Biochemist: The target is a Fido domain-containing protein from Actinomycetes.

Target sequence: MEYLDAGDLLVLATAVTGGDLVVRDLGLLDSAAHRPRATVLGVEAYSSLWLKAAALLHSVVRTRPLAQGNWRLGWVAAVALCDINGWWIDADEDEALAVVRGVAHGRIEVPDLAARFDTWASPKDGAWPE

Starting minibinder: MEELFRELERALKRGDKLRSVRTIIRILRQGNLSPEEIVRLYRLFQKYGRKFRSEYEREYRRIVREEKPPIGFLGDFVATAIFSAPISPKDDQ

Here is the predicted structure of the unmutated complex.
């Protein structure tokens, strides 16, 4: 399992804001980067890649570590996490926007968001899962 | 590096998706991209390629699957921001 760190999120943020990056709270950005590997009493809080990607997106969108661009960052960060772990995400553009908006407005939580990532995912090399 | 960006701009303006994607991959393979280079790459694609983003993404994924270019995690992140970002700036808060 490969993870993003705060530096990786800053690279993504620099790109998606087109160089107009203003970090509102670096601590929130760092916390979002670490959420996918969180443990509670020695047990992973997010036990699947889909739960991890959902947690990352949810954290960025809800806590808003940037002055602007948090929806774009949340989405591309979750997609990048799937990508470095061997999965491409294919979501309809209108659906992607609606889901992110639903997260931002409190209508969509991590479990349902993870289910969406599961339906959008395909393996990058075409190999069957274990 | 400047030559690769000029080539990319020409290919994007022509709508030459294969040459555009191959040139982007050559830029990503340079490694150690500065923040300014990352922004320039993103802005060029937003200006000329965004309208056909899904077609560029399909071509990018085909080349990655077939050729497995050595672009590293930084390259993967920049490519994701370019090709796999369906949410537009106007919708973002």
């Amino acid at each position: 399992m490969e993870y993003l760190d705060a530096g990786d999120l800053l690279v993504l943020a620099t790109a998606v804001t087109g160089g107009d990056l203003v970090v509102r709270d670096l601590g929130l950005l760092d916390s979002a980067a670490h959420r996918p590997r969180a443990t509670v009493l020695g047990v992973e809080a997010y036990s699947s890649l889909w739960l991890k990607a959902a947690a990352l997106l949810h954290s960025v969108v809800r806590t808003r570590p940037l002055a602007q661009g948090n929806w774009r960052l949340g989405w591309v960060a979750a997609v990048a996490l799937c990508d470095i772990n061997g999965w491409w995400i294919d979501a309809d553009e209108d659906e992607a926007l609606a889901v992110v908006r639903g997260v931002a407005h409190g209508r969509i939580e991590v479990p349902d968001l993870a289910a969406r990532f599961d339906t959008w995912a395909s393996p990058k090399d075409g190999a069957w899962p274990e | 590096m400047e030559e690769l960006f000029r080539e990319l701009e020409r290919a994007l303006k022509r709508g030459d998706k294969l040459r555009s994607v191959r040139t982007i991959i050559r830029i990503l393979r340079q490694g150690n991209l500065s923040p300014e280079e990352i922004v320039r790459l993103y802005r060029l694609f937003q200006k000329y390629g965004r309208k056909f983003r899904s077609e560029y993404e399909r071509e990018y994924r085909r080349i990655v699957r077939e050729e497995k270019p050595p672009i590293g995690f930084l390259g993967d992140f920049v490519a994701t921001a370019i090709f796999s970002a369906p949410i537009s700036p106007k919708d973002d808060q």

All structures and shifts in binding here come from computation, not measurement.

What does Y to F at binder position 42 do?

Structural biologist: The mutant is expected to be a far weaker binder, so we keep the start. Either ring, in helix 3, lies against target A15, V16 and G18, but only tyrosine hydrogen-bonds to the V16 backbone. That bond probably matters.

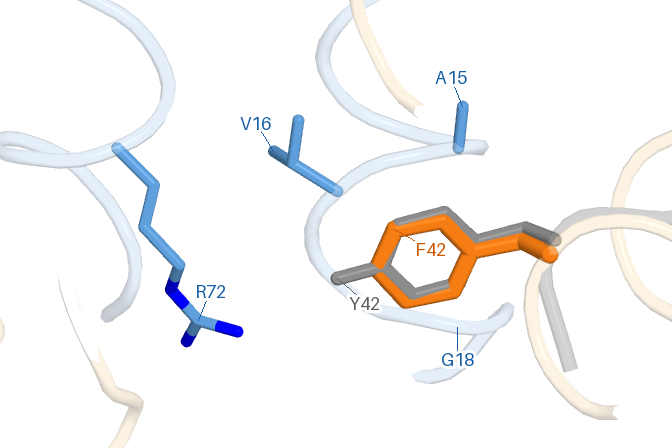
Y to F at position 42 near target A15, V16 and G18, with the old side chain gray, the new orange and target residues blue. Each close-up shows one of several predicted models, with close polar atoms joined by dashes; the description keeps to bonds found in a majority of the models.

Biochemist: And R to P at position 61 with D to S at 76?

Structural biologist: It badly underperforms the start in silico. No reliable bound arrangement emerges. Binder R61 normally engages target W88, I89 and D90, and proline may also disrupt helix 4, though the substitutions' effects can't be separated.

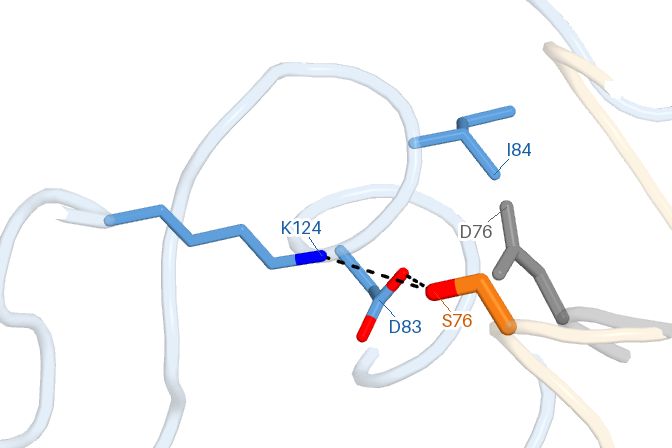
D to S at position 76, near target D83, I84 and K124.

Biochemist: What about S to K at position 54 with V to I at 64?

Structural biologist: This mutant outperforms the start in silico and becomes the current lead. In helix 4, lysine grazes target E93 where serine has no lasting contact, and isoleucine, like valine, rests on target W88. Charge attraction or fuller packing could be responsible.

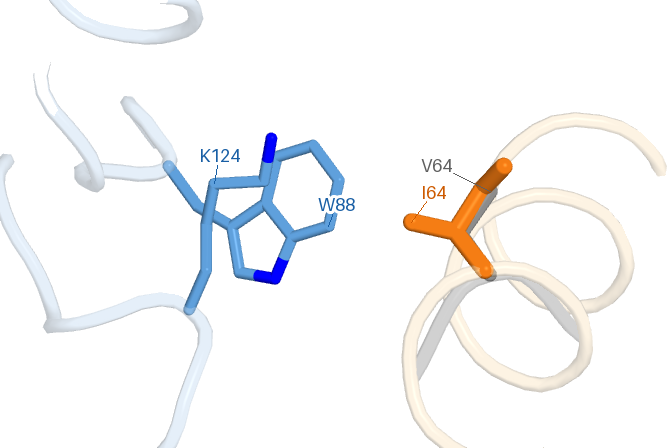
V to I at position 64, beside target W88 and K124.

Biochemist: Then R to L at position 43, R to K at 61 and Q to R at 93?

Structural biologist: Predicted binding hardly moves, so the current lead stays. Position 43 loses its hydrogen bond to target G18, and 93 leaves target W71. The salt bridge to target D90 passes from position 61 to binder K54, perhaps compensating.

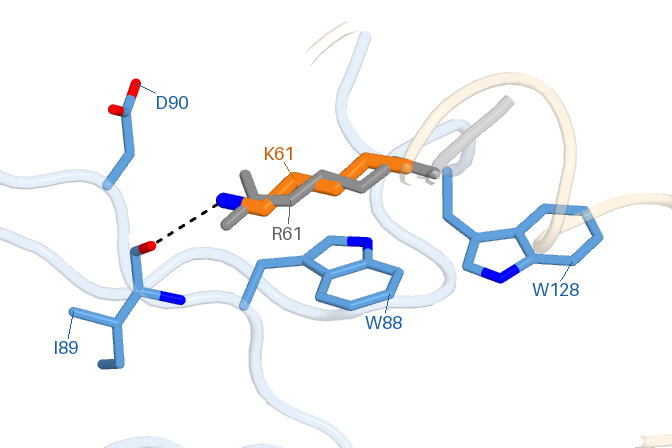
R to K at position 61, with target W88, I89 and D90.

Biochemist: How does D to H at position 91 fare?

Structural biologist: It ties with the current lead in silico and isn't kept. This loop residue still touches target L97 and adds target W71, without evident benefit.

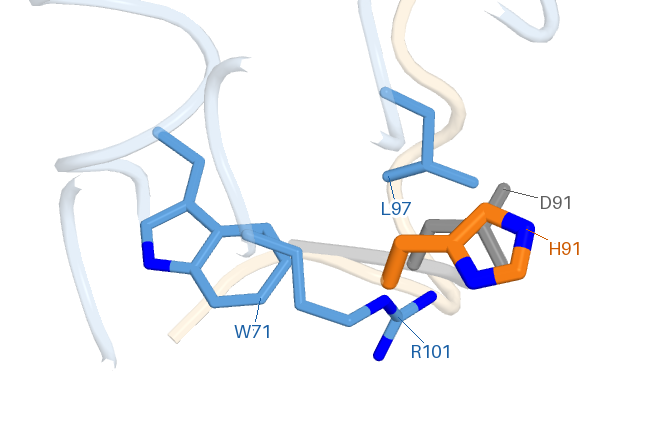
D to H at position 91, near target W71 and L97.

Biochemist: And I to V at position 87?

Structural biologist: A much weaker binder is expected. The loop's isoleucine nestles among target R72, W75, L97 and V100, whereas valine only brushes L97. One carbon fewer apparently leaves this largely hydrophobic pocket underfilled.

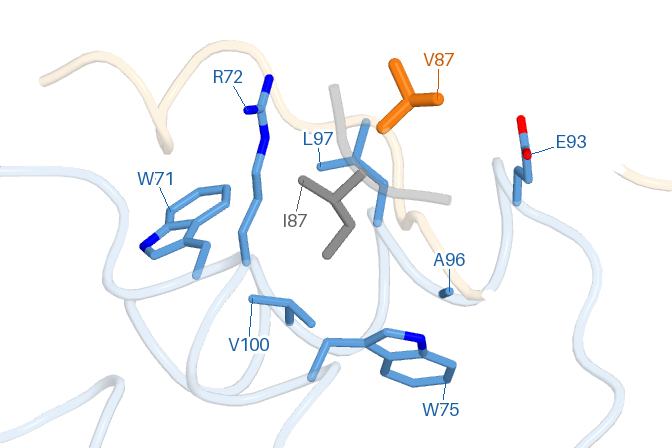
I to V at position 87, among target R72, W75, L97 and V100.

Biochemist: What happens with D to Q at position 76?

Structural biologist: It is expected to be a stronger binder and is now the current lead. Aspartate, in helix 5, sits near the similarly negative target D83. Glutamine touches target I84 and hydrogen-bonds to target K124. Both the relieved repulsion and the new contacts may help.

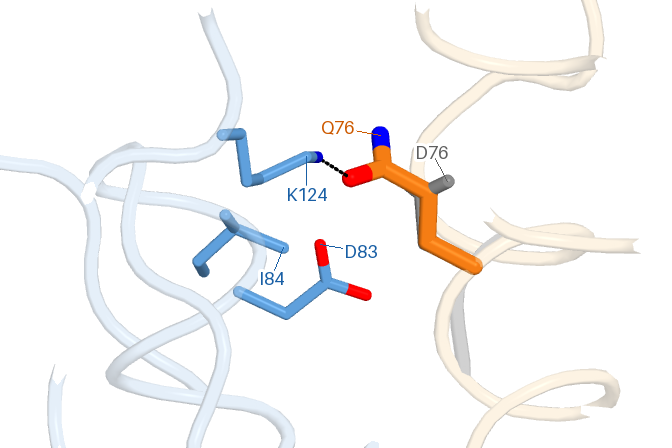
D to Q at position 76, beside target D83, I84 and K124.

Biochemist: How about V to T at position 39 with F to R at 73?

Structural biologist: They come out about level in silico, and neither is retained. Threonine preserves the contacts with target G18 and G19. Arginine trades packing against target E2 and I84 for bonds to target D8 and the Y3 backbone. Binder Q76 loses its contacts, possibly offsetting any gain.

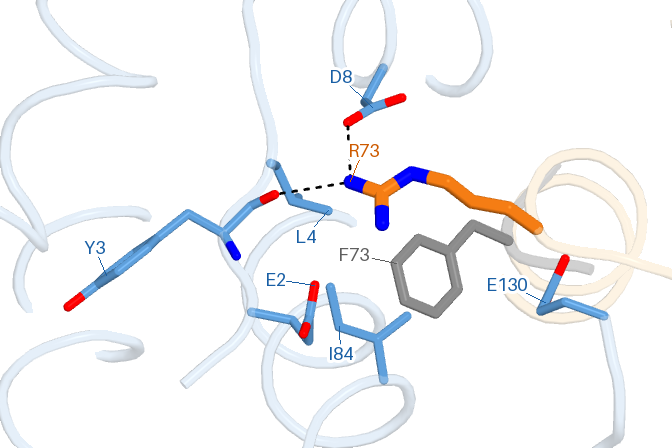
F to R at position 73, near target E2, Y3, D8 and I84.

Biochemist: And F to R at position 73 with T to I at 80?

Structural biologist: Again no real change is predicted, and the current lead holds. Arginine makes the same trade, and binder Q76 again disengages. Isoleucine, in helix 5, still covers target V76, V79 and A80, but touches target D83 without threonine's hydrogen bond.

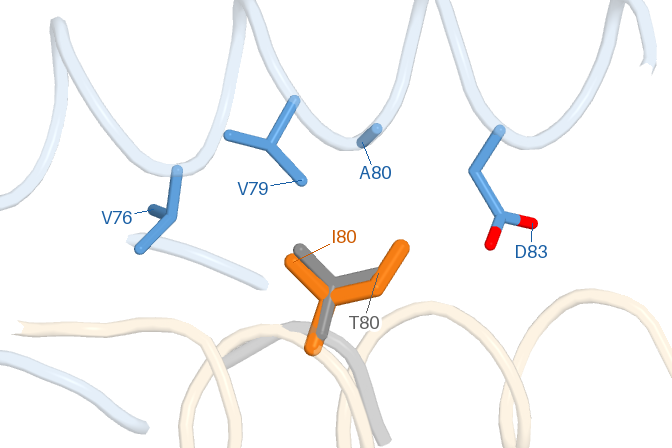
T to I at position 80, with target V76, V79, A80 and D83.

Biochemist: What does R to E at position 53 do?

Structural biologist: That mutant underperforms in silico. Arginine forms a salt bridge from helix 4 to target E93, while glutamate finds no stable partner, presumably because the acids repel.

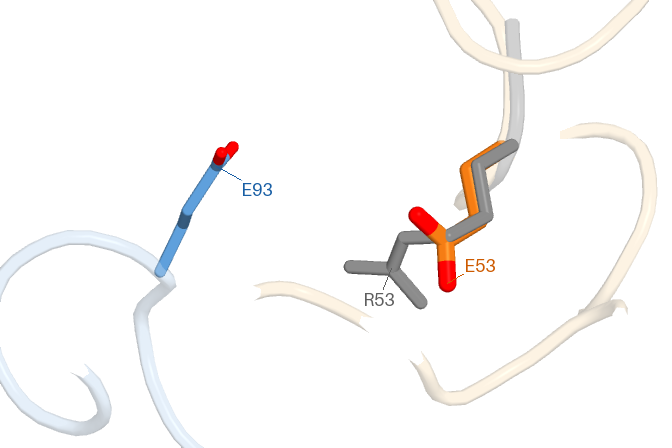
R to E at position 53, near target E93.

Biochemist: Suppose we combine F to Y at position 73, A to I at 81 and D to F at 92?

Structural biologist: We'd expect a far weaker binder. In the loop, binder D92 hydrogen-bonds to the target backbone from G69 through R72 and forms a salt bridge with R72; phenylalanine just touches target Q68. Tyrosine adds a hydrogen bond to target E2, and isoleucine presses on target L12 and A15 as helix 3 loses contacts. Losing aspartate is a plausible cause, but it isn't isolated.

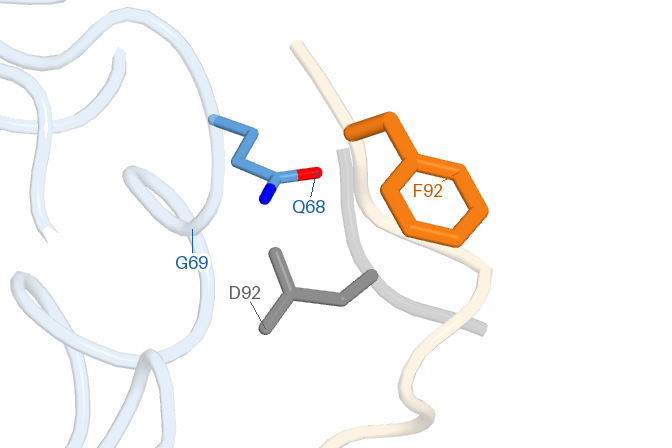
D to F at position 92, near target Q68 and G69, with the old binder overlaid on the new pose.

Biochemist: And R to K at position 43 with Q to R at 76?

Structural biologist: Expected binding is similar, so neither carries forward. Lysine touches target G18 without arginine's hydrogen bond. At 76, arginine gains a salt bridge to target D83 but approaches the positive target K124, effects that may cancel.

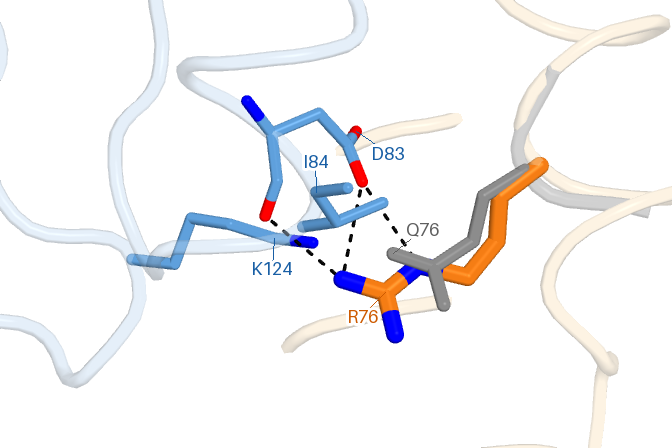
Q to R at position 76, with target D83, I84 and K124.

Biochemist: What about A to I at position 81 with P to Y at 86?

Structural biologist: In silico, it underperforms by a wide margin. Tyrosine keeps proline's contacts with target W75 and E93 and adds A91 and A96. Isoleucine leans on target L12 and A15, which alanine only skims, while binder I38, L74 and T80 lose contacts. Both mutants with isoleucine here fare poorly, suggesting crowding, though neither isolates it.

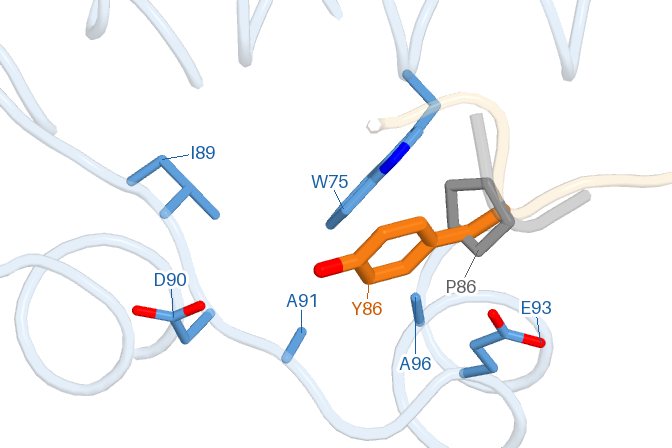
P to Y at position 86, among target W75, A91, E93 and A96.

Biochemist: And I to V at position 38?

Structural biologist: It roughly matches the current lead in silico, so isoleucine stays. Either side chain reaches target A15 from helix 3.

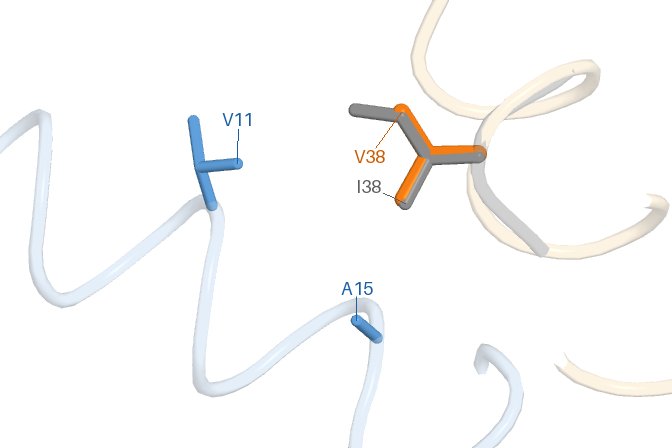
I to V at position 38, near target V11 and A15.

Biochemist: How does T to V at position 80 compare?

Structural biologist: No appreciable difference is predicted, and threonine remains. Valine covers the same target patch of V76, V79 and A80, so threonine's hydrogen bond to target D83 looks dispensable.

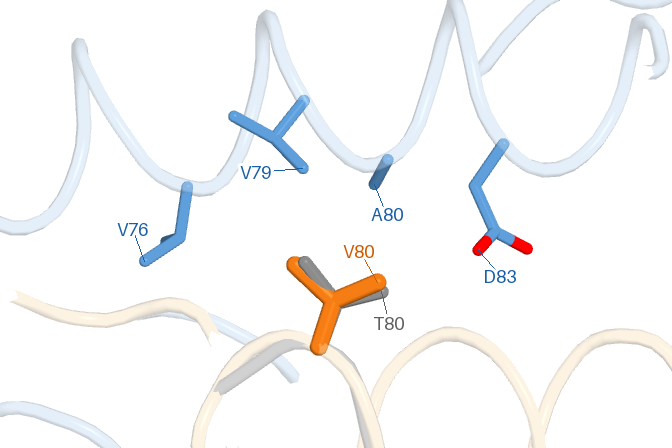
T to V at position 80, beside target V76, V79, A80 and D83.

Biochemist: Then Y to W at position 42 with Q to M at 93?

Structural biologist: This mutant is expected to bind about equally well and isn't adopted. Tryptophan keeps the ring contacts and hydrogen-bonds to the target backbone at A15 instead of V16, perhaps supplying what phenylalanine lacks. The terminal methionine gives up glutamine's contacts with target N70 and W71.

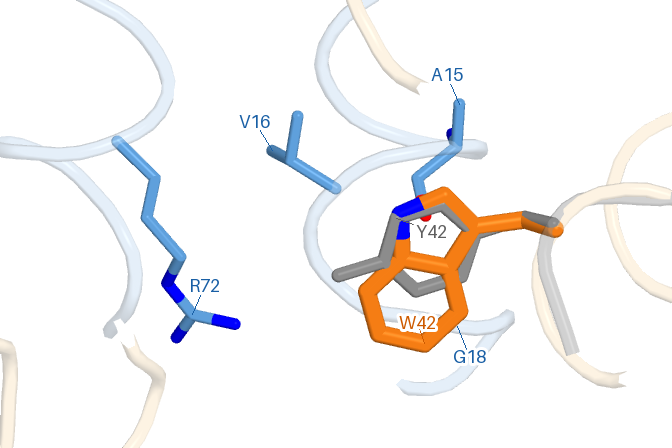
Y to W at position 42, with target A15, V16 and G18.

Biochemist: What of F to R at position 73, F to L at 77 and A to N at 85?

Structural biologist: Together they outperform the current lead in silico, and all three carry forward. Arginine forms salt bridges with target E2 and D8, bonds to the Y3 backbone and still touches I84. Leucine, in helix 5, keeps target D8 and L12, exchanging L4, A80 and I84 for V11. The loop's asparagine settles against target V76, which alanine scarcely reaches. Since earlier mutants with this arginine only tie, leucine may help position it, but no substitution can take sole credit.

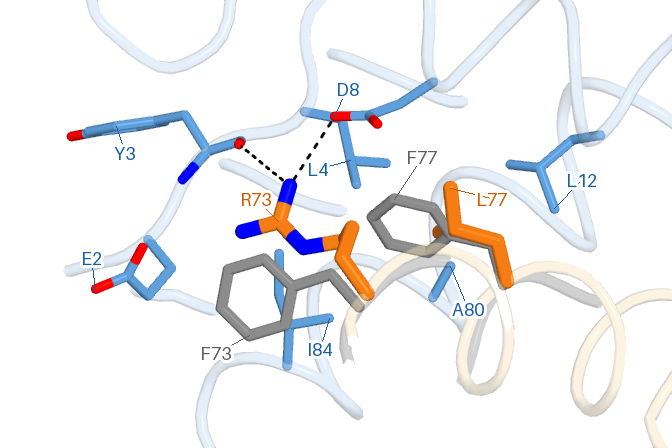
F to L at position 77 and F to R at 73, near target E2, Y3, D8, L12 and I84.

Biochemist: And P to D at position 89?

Structural biologist: Predicted binding is essentially unchanged, so proline stays. Both loop residues lie against target R72, and aspartate forms no salt bridge despite its opposite charge.

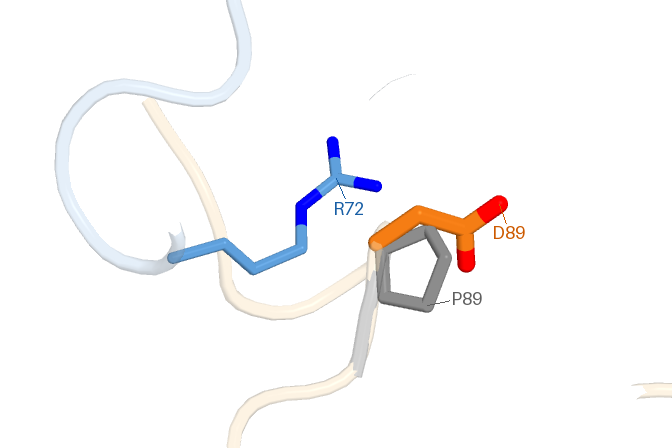
P to D at position 89, beside target R72.

Biochemist: Which design ranks highest overall?

Structural biologist: The one carrying K54, I64, R73, Q76, L77 and N85, which is expected to be a far stronger binder than the start.

Its sequence: MEELFRELERALKRGDKLRSVRTIIRILRQGNLSPEEIVRLYRLFQKYGRKFRKEYEREYRRIIREEKPPIGRLGQLVATAIFSNPISPKDDQ

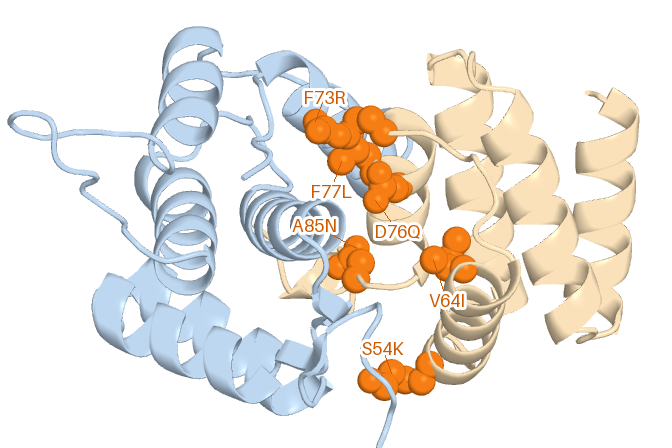
The whole final complex, with the target pale blue, the binder pale orange and side chains that differ from the start as orange spheres.

Biochemist: So what does this target want from a binder?

Structural biologist: The predictions favor an aromatic hydrogen-bond donor at binder position 42, a pocket-filling isoleucine at 87 and a positive charge at 53, facing target E93. At 76, beside target D83, they prefer glutamine to aspartate. Less directly, combined substitutions support aspartate at 92 against the target backbone, a basic residue at 61, a small one at 81, K54 with I64, and R73 with L77 and N85. Positions 38, 80, 89 and 91 tolerate the alternatives tried.

They disfavor shortening 87, removing the donor at 42 and placing acids at 53 or 76. Proline within helix 4 and bulky residues at 81, 86 or 92 are suspect too, although those appear only alongside other substitutions.